# Designing a nanobody against a cyanobacterial PemK-like protein

An arginine stood out at this site: set in a target loop between a leucine and a valine, it offered a binder both a positive charge and a long aliphatic stem to lean against. The target was a PemK-like protein from Cyanobacteriota, possibly a single domain of it, and the binder was a 114-residue nanobody. All structures and binding outcomes here came from a structure prediction model, and none was measured.

Target sequence: MTTILPGEFWVAELPFTSGKISKKRPVLVLWLDGQDVVVAAVTSAKPRSRMDIELEDWAASGLRVASTVRLSRLDCLETSLLLGKIGQISPSDAETVKEIWDLEIKPQF

Starting nanobody: DVQLQESGGGLVQAGGSLRLSCAASGSIDAFLDMGWWRQAPGKEREFVARIDYDGTTKLADSVKGRFTISIDSAENTLALQMNRLKPEDTAVYYCFAWNGGDYWGQGTQVTVSS

Numbering ran sequentially along each chain, with no antibody scheme applied. In the starting model, the arginine, target R64, met the binder's CDR3. CDR1 lay across a strand surface formed by target V11, K24, R25 and P26, while CDR2 reached target T43, S44 and V65. Each mutant was built on and compared with the baseline, the best design up to that point.

## CDR1 and CDR3, from the target's strands to R64

The CDR1 mutation L32N reduced predicted binding. The leucine had nestled among target V11, K24, R25 and P26, and with asparagine the model could not place the nanobody reliably. Despite its positive charges, this patch offered plenty of hydrocarbon in the valine, the proline and the stems of the basic residues. A polar amide was probably a poor cover for it.

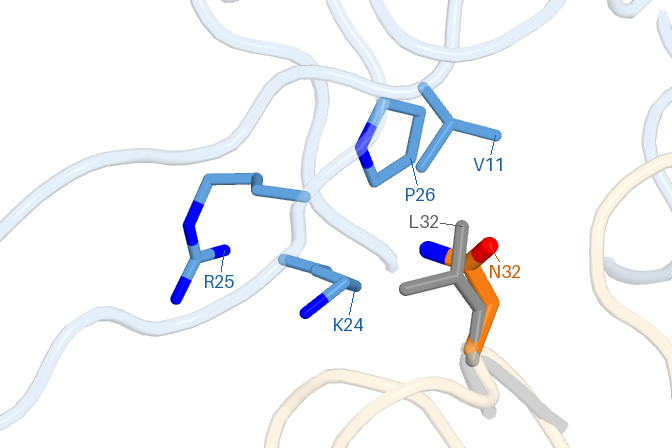
L32N laid onto the earlier design's pose beside target V11, K24, R25 and P26, with the old side chain gray, the new one orange and target residues blue. Each close-up shows one of several predicted models, with close polar atoms joined by dashes; the description keeps to bonds found in a majority of the models.

With D102I in CDR3, the modelled interaction got weaker. The aspartate had formed a salt bridge with target R64, which isoleucine could not do, and the mutant had no dependable binding pose. The lost charge pair was the likeliest cause.

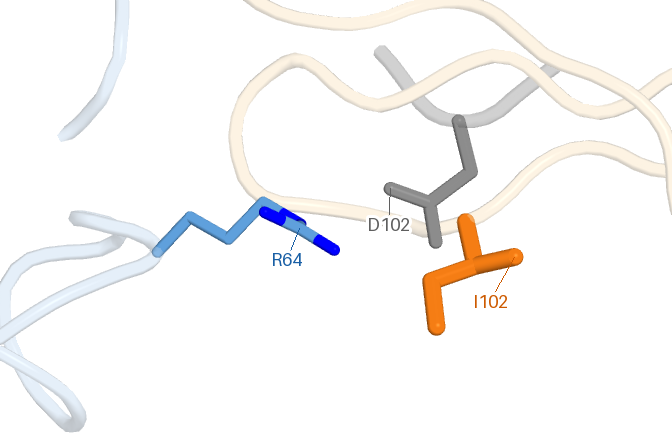
D102I near target R64.

Predicted affinity decreased for the double mutant A30I and W98Q. Binder A30 had rested against target K24, and W98 against target L63, R64 and I86. The mutant's placement was too uncertain to read new contacts from. Glutamine gave up the broad indole face, a plausible cost, but the extra bulk at position 30 could also have contributed.

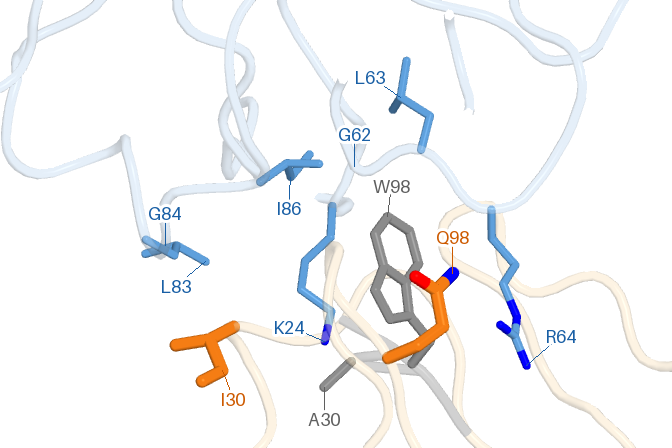
A30I and W98Q, with target residues including K24, L63, R64 and I86.

Pairing A30D with G100F also made the modelled interface deteriorate. The alanine had touched target K24, while the CDR3 glycine had only grazed target V11 and I86. An aspartate near a lysine and a phenyl ring near aliphatic residues looked reasonable on paper, yet no trustworthy pose emerged, and neither mutation could be singled out. The baseline remained the starting design.

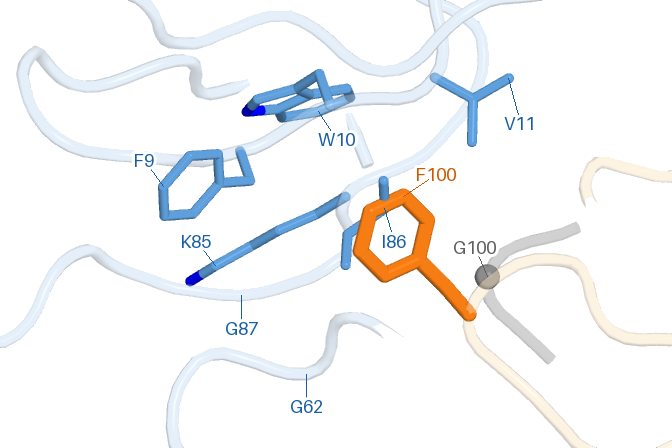
G100F laid onto the earlier design's pose, with target residues including F9, W10, V11 and I86.

## CDR2 at target V42 to S44, and neighboring CDR1

Y53W and D54E, made together in CDR2, improved the modelled interface. Binder Y53 had lain against target P26 and T43 and hydrogen-bonded to the backbone of S44. Tryptophan spread over target R25, P26, V42, T43, S44 and V65, with a hydrogen bond to the V42 backbone. Next door, D54 had made a salt bridge with target R25 and hydrogen bonds to T43 and S44, of which glutamate kept only the T43 bond in this model. Binder A30 also lost its close contact with target K24.

The indole's wider footprint was an appealing explanation, since the design gained despite shedding polar contacts, but the mutations were not tested separately. Both entered the baseline.

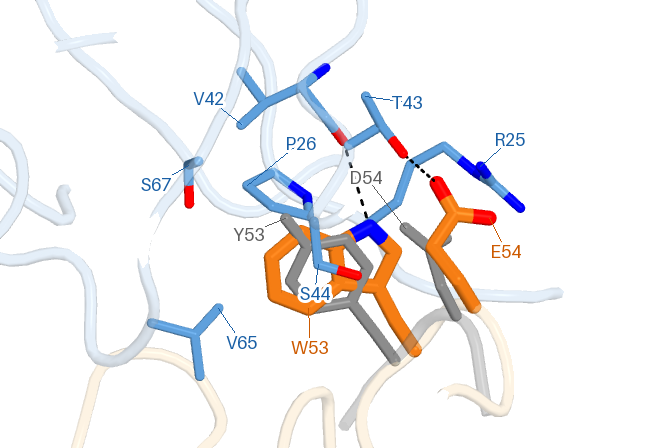
Y53W and D54E beside target R25, P26, V42, T43, S44 and V65.

Predicted affinity increased with M34V in CDR1. Neither methionine nor valine had any consistent contact with the target, and elsewhere binder F96 stopped resting against target R64. The contacts did not explain the gain, although an indirect effect on the loop's shape was possible. V34 was carried forward.

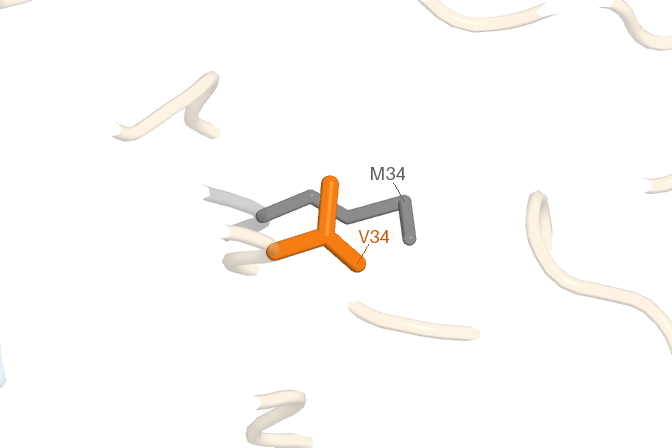
M34V, with no target residue close enough to be drawn.

The CDR1 pair A30G and D33V made the modelled interaction much stronger. Binder position 30 only brushed target K24, before and after. D33 had been in marginal contact with target R64 and V65, and valine kept just a light touch on V65.

So little change in contacts could not account for so large an effect. Valine might have spared the cost of partly burying a carboxylate, or glycine might have let the loop settle differently. Both mutations joined the baseline, with the credit unresolved.

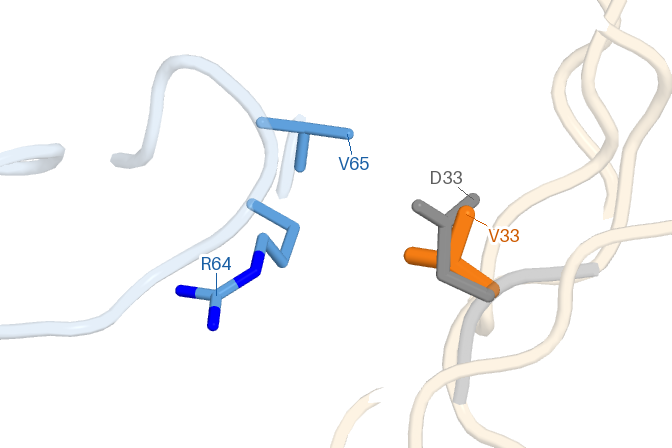
D33V near target R64 and V65.

E54M left predicted binding about the same. In the updated baseline, binder E54 made a salt bridge with target R25 and both lay against and hydrogen-bonded to T43. Methionine replaced this with nonpolar contact along target T43 and S44. The charge pair was apparently dispensable when a side chain of similar reach could cover the surface instead. With no clear gain, E54 stayed.

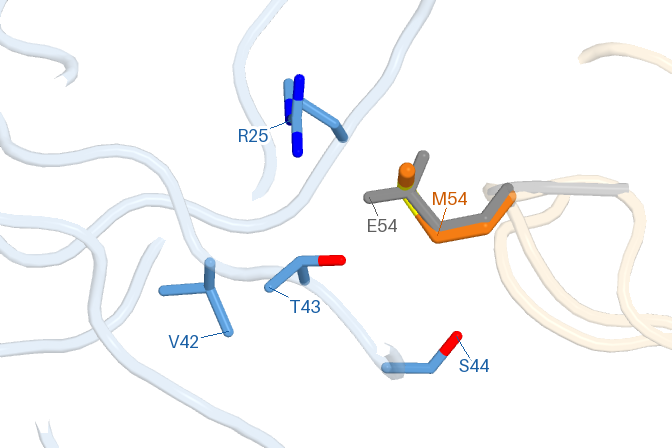
E54M beside target R25, V42, T43 and S44.

## Edges of the site

The modelled interface was essentially unchanged by N99Q with G100D in CDR3. Binder N99 had only skimmed target V11, and the longer glutamine settled against it. At position 100, the glycine's faint contacts with target V11 and I86 gave way to an aspartate resting on G84. These positions seemed to tolerate polar residues without a net benefit, and neither mutation was kept.

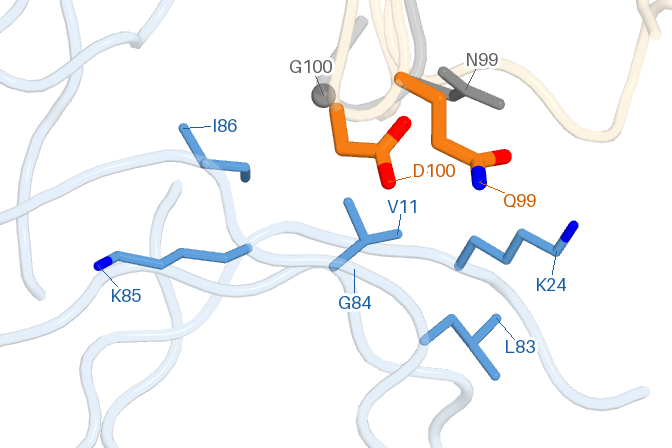
N99Q and G100D, with target residues including V11, G84 and I86.

For G30Y with E54T, predicted affinity decreased. The binder's tyrosine made real contact with target K24, which glycine had hardly reached. Threonine hydrogen-bonded to target S44 but gave up the glutamate's interactions with R25 and T43. Given that methionine had been tolerated, lost charge alone was an unconvincing reason. The short, branched threonine or the bulk at position 30 might have been responsible.

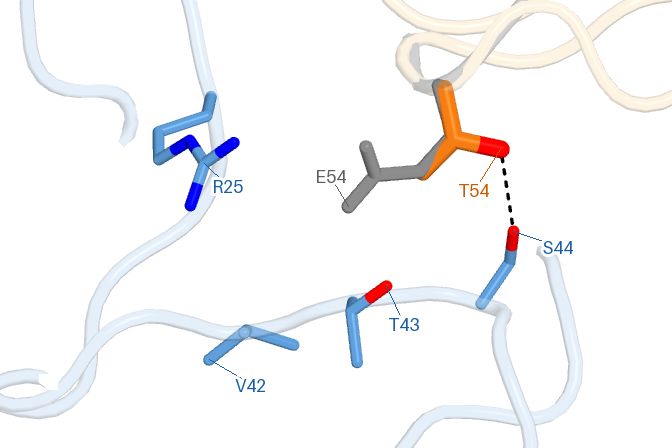
E54T beside target R25, V42, T43 and S44.

The modelled interaction got weaker when E54Y was combined with T56S in CDR2. Tyrosine lay against target T43 and A45 and hydrogen-bonded to R48, in place of the glutamate's R25 salt bridge and T43 hydrogen bond. Serine made a hydrogen bond to target S44, which T56 had merely grazed. Meanwhile binder W53 lost its contact with S44. The new bonds may have come at the price of disturbing the tryptophan, though either mutation could have done that. The baseline stayed as it was.

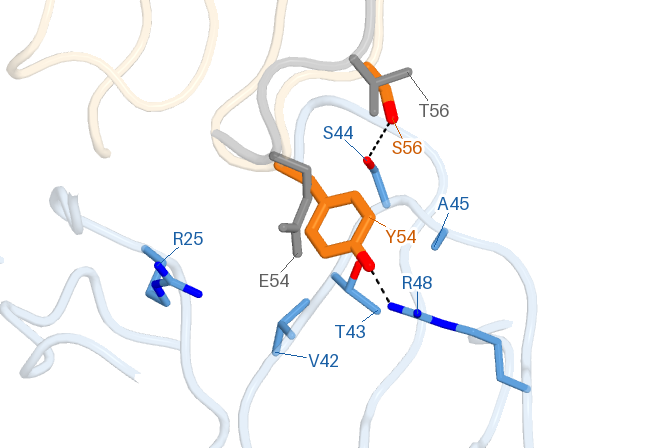
E54Y and T56S, with target residues including R25, T43, S44, A45 and R48.

## The aromatic contacts, R64 and the strand surface

Predicted binding was sharply reduced by W53Y with W98Y. Binder Y53 still lay against target R25, P26 and T43, and it made hydrogen bonds involving target K23 and the backbones of V42 and S44. However, it lacked the tryptophan's close fit against V42, S44 and V65. Y98 kept target R64 and hydrogen-bonded to the G62 backbone, but let go of L63 and I86. Binder E54 also stopped lying against target T43.

Added hydrogen bonds apparently could not replace the lost nonpolar coverage. How the damage divided between the two positions remained unknown.

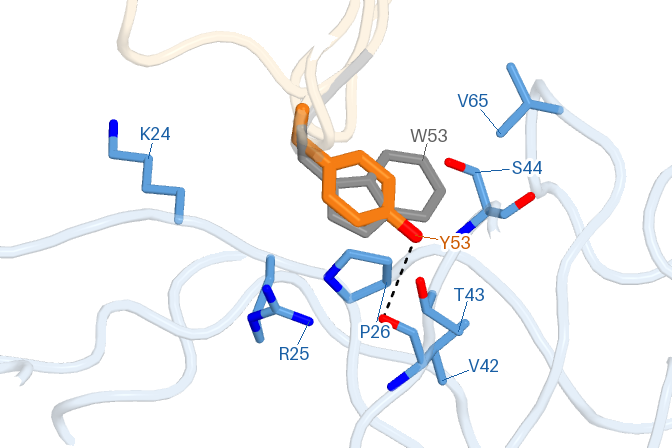
W53Y, with target residues including R25, P26, V42, T43, S44 and V65.

W98E on its own caused a large decrease in predicted affinity. The binder's glutamate lay along target R64 and formed a salt bridge with it, but the tryptophan's contacts with L63 and I86 disappeared and the nanobody adopted a different pose. This isolated mutation suggested that position 98 needed to cover the hydrophobic residues near the arginine, and that matching its charge was no substitute.

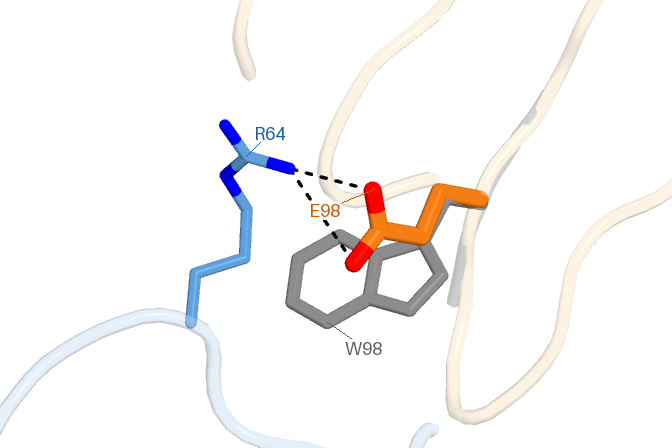
W98E near target R64, with the old binder laid onto the new pose.

With G30W and D102Y, the modelled interface deteriorated badly. The binder's new tryptophan leaned on target K24, where glycine had made only slight contact. Tyrosine rested against target R64 in place of the aspartate's salt bridge. The result fitted both the earlier D102I loss and the poor showing of other mutants with a larger residue at position 30, without separating the two effects.

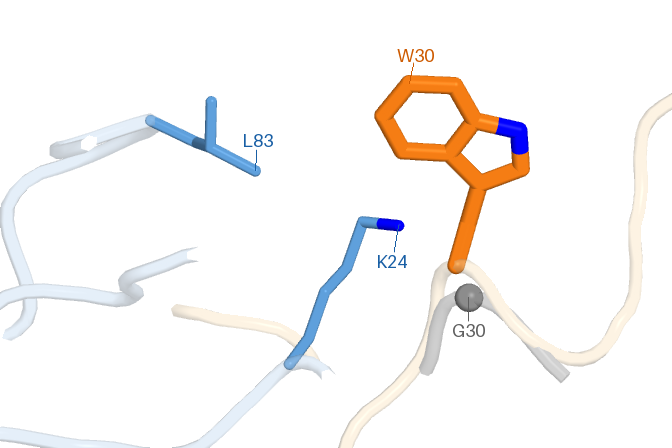
G30W near target K24 and L83.

The single mutation L32K made the modelled interaction far weaker. Of the leucine's partners, target V11, K24, R25 and P26, lysine retained only K24, and binder W53 lost contact with target S44. A positive charge beside K24 and R25 was probably unfavorable. Since neutral asparagine had also fared poorly, the shared explanation was more likely the loss of a compact hydrophobic side chain.

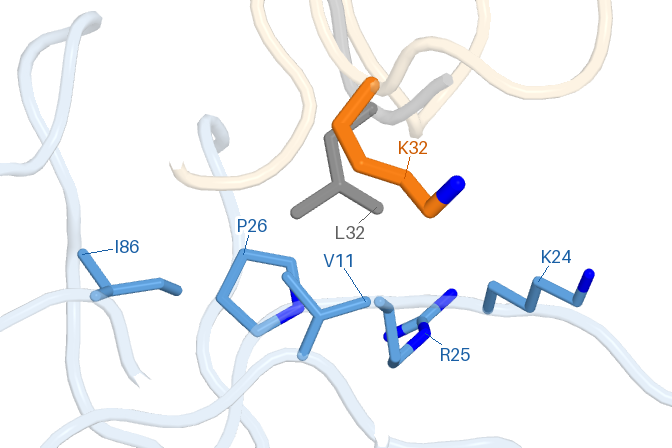
L32K beside target V11, K24, R25, P26 and I86.

Predicted affinity decreased steeply for W53F with W98D, and the model found no convincing placement for the nanobody. Phenylalanine was smaller than binder W53 and lacked the ring NH that could donate a hydrogen bond to the backbone of target V42. Aspartate removed the surface with which binder W98 had covered target L63, R64 and I86. Judging from W98E, the second mutation might have been enough, so this said little about phenylalanine alone.

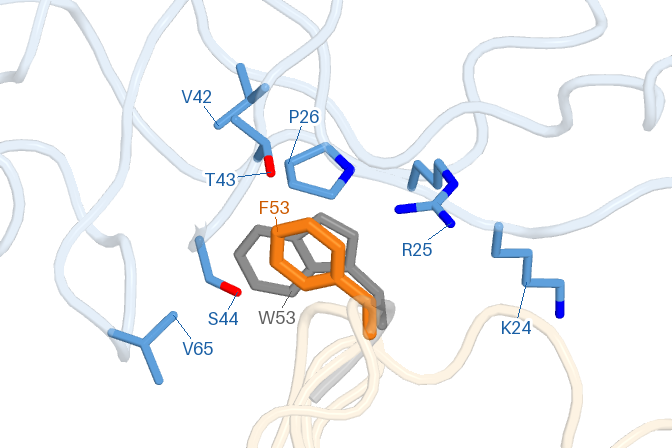
W53F, with target residues including R25, P26, V42, T43, S44 and V65.

## What the predictions favored at this site

The best design overall carried A30G, D33V, M34V, Y53W and D54E. Its predicted binding was greatly improved over the start, and its interface was modelled with confidence.

Final nanobody: DVQLQESGGGLVQAGGSLRLSCAASGSIDGFLVVGWWRQAPGKEREFVARIDWEGTTKLADSVKGRFTISIDSAENTLALQMNRLKPEDTAVYYCFAWNGGDYWGQGTQVTVSS

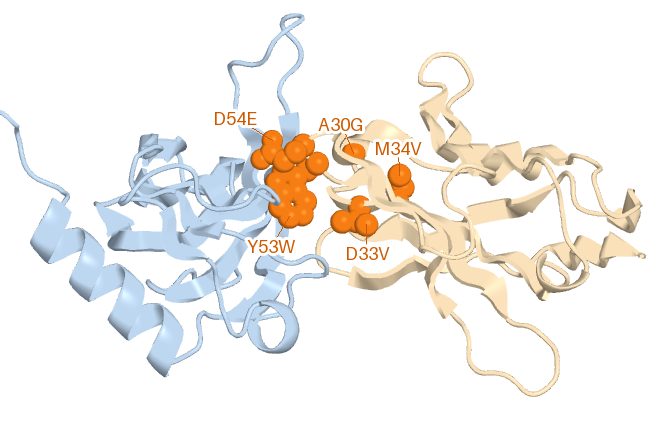
The whole final complex, with the target pale blue, the binder pale orange and the side chains that differ from the start as orange spheres.

The predictions favored an interface carried by three largely nonpolar binder side chains and a salt bridge. Leucine at 32 covered target V11, K24, R25 and P26, tryptophan at 98 covered target L63, R64 and I86, and aspartate at 102 paired with R64. Each was supported by a single mutation. Tryptophan at 53, spanning target R25, P26, V42 to S44 and V65, was favored too, though it was only ever changed alongside another residue.

Binder R50 against target V65 and D52, hydrogen-bonded to target S44, completed the interface but were never varied. Position 54 accepted either glutamate or methionine, and 99 and 100 tolerated a polar pair. In CDR1 the models preferred valine at 34 and the combination of glycine at 30 with valine at 33, for reasons the contacts did not reveal.

The predictions argued against polar or charged residues at 32 and 98, against removing the acid at 102 and, more tentatively, against bulk at 30. Above all, they discouraged trading broad nonpolar contact with this target for an extra hydrogen bond or salt bridge.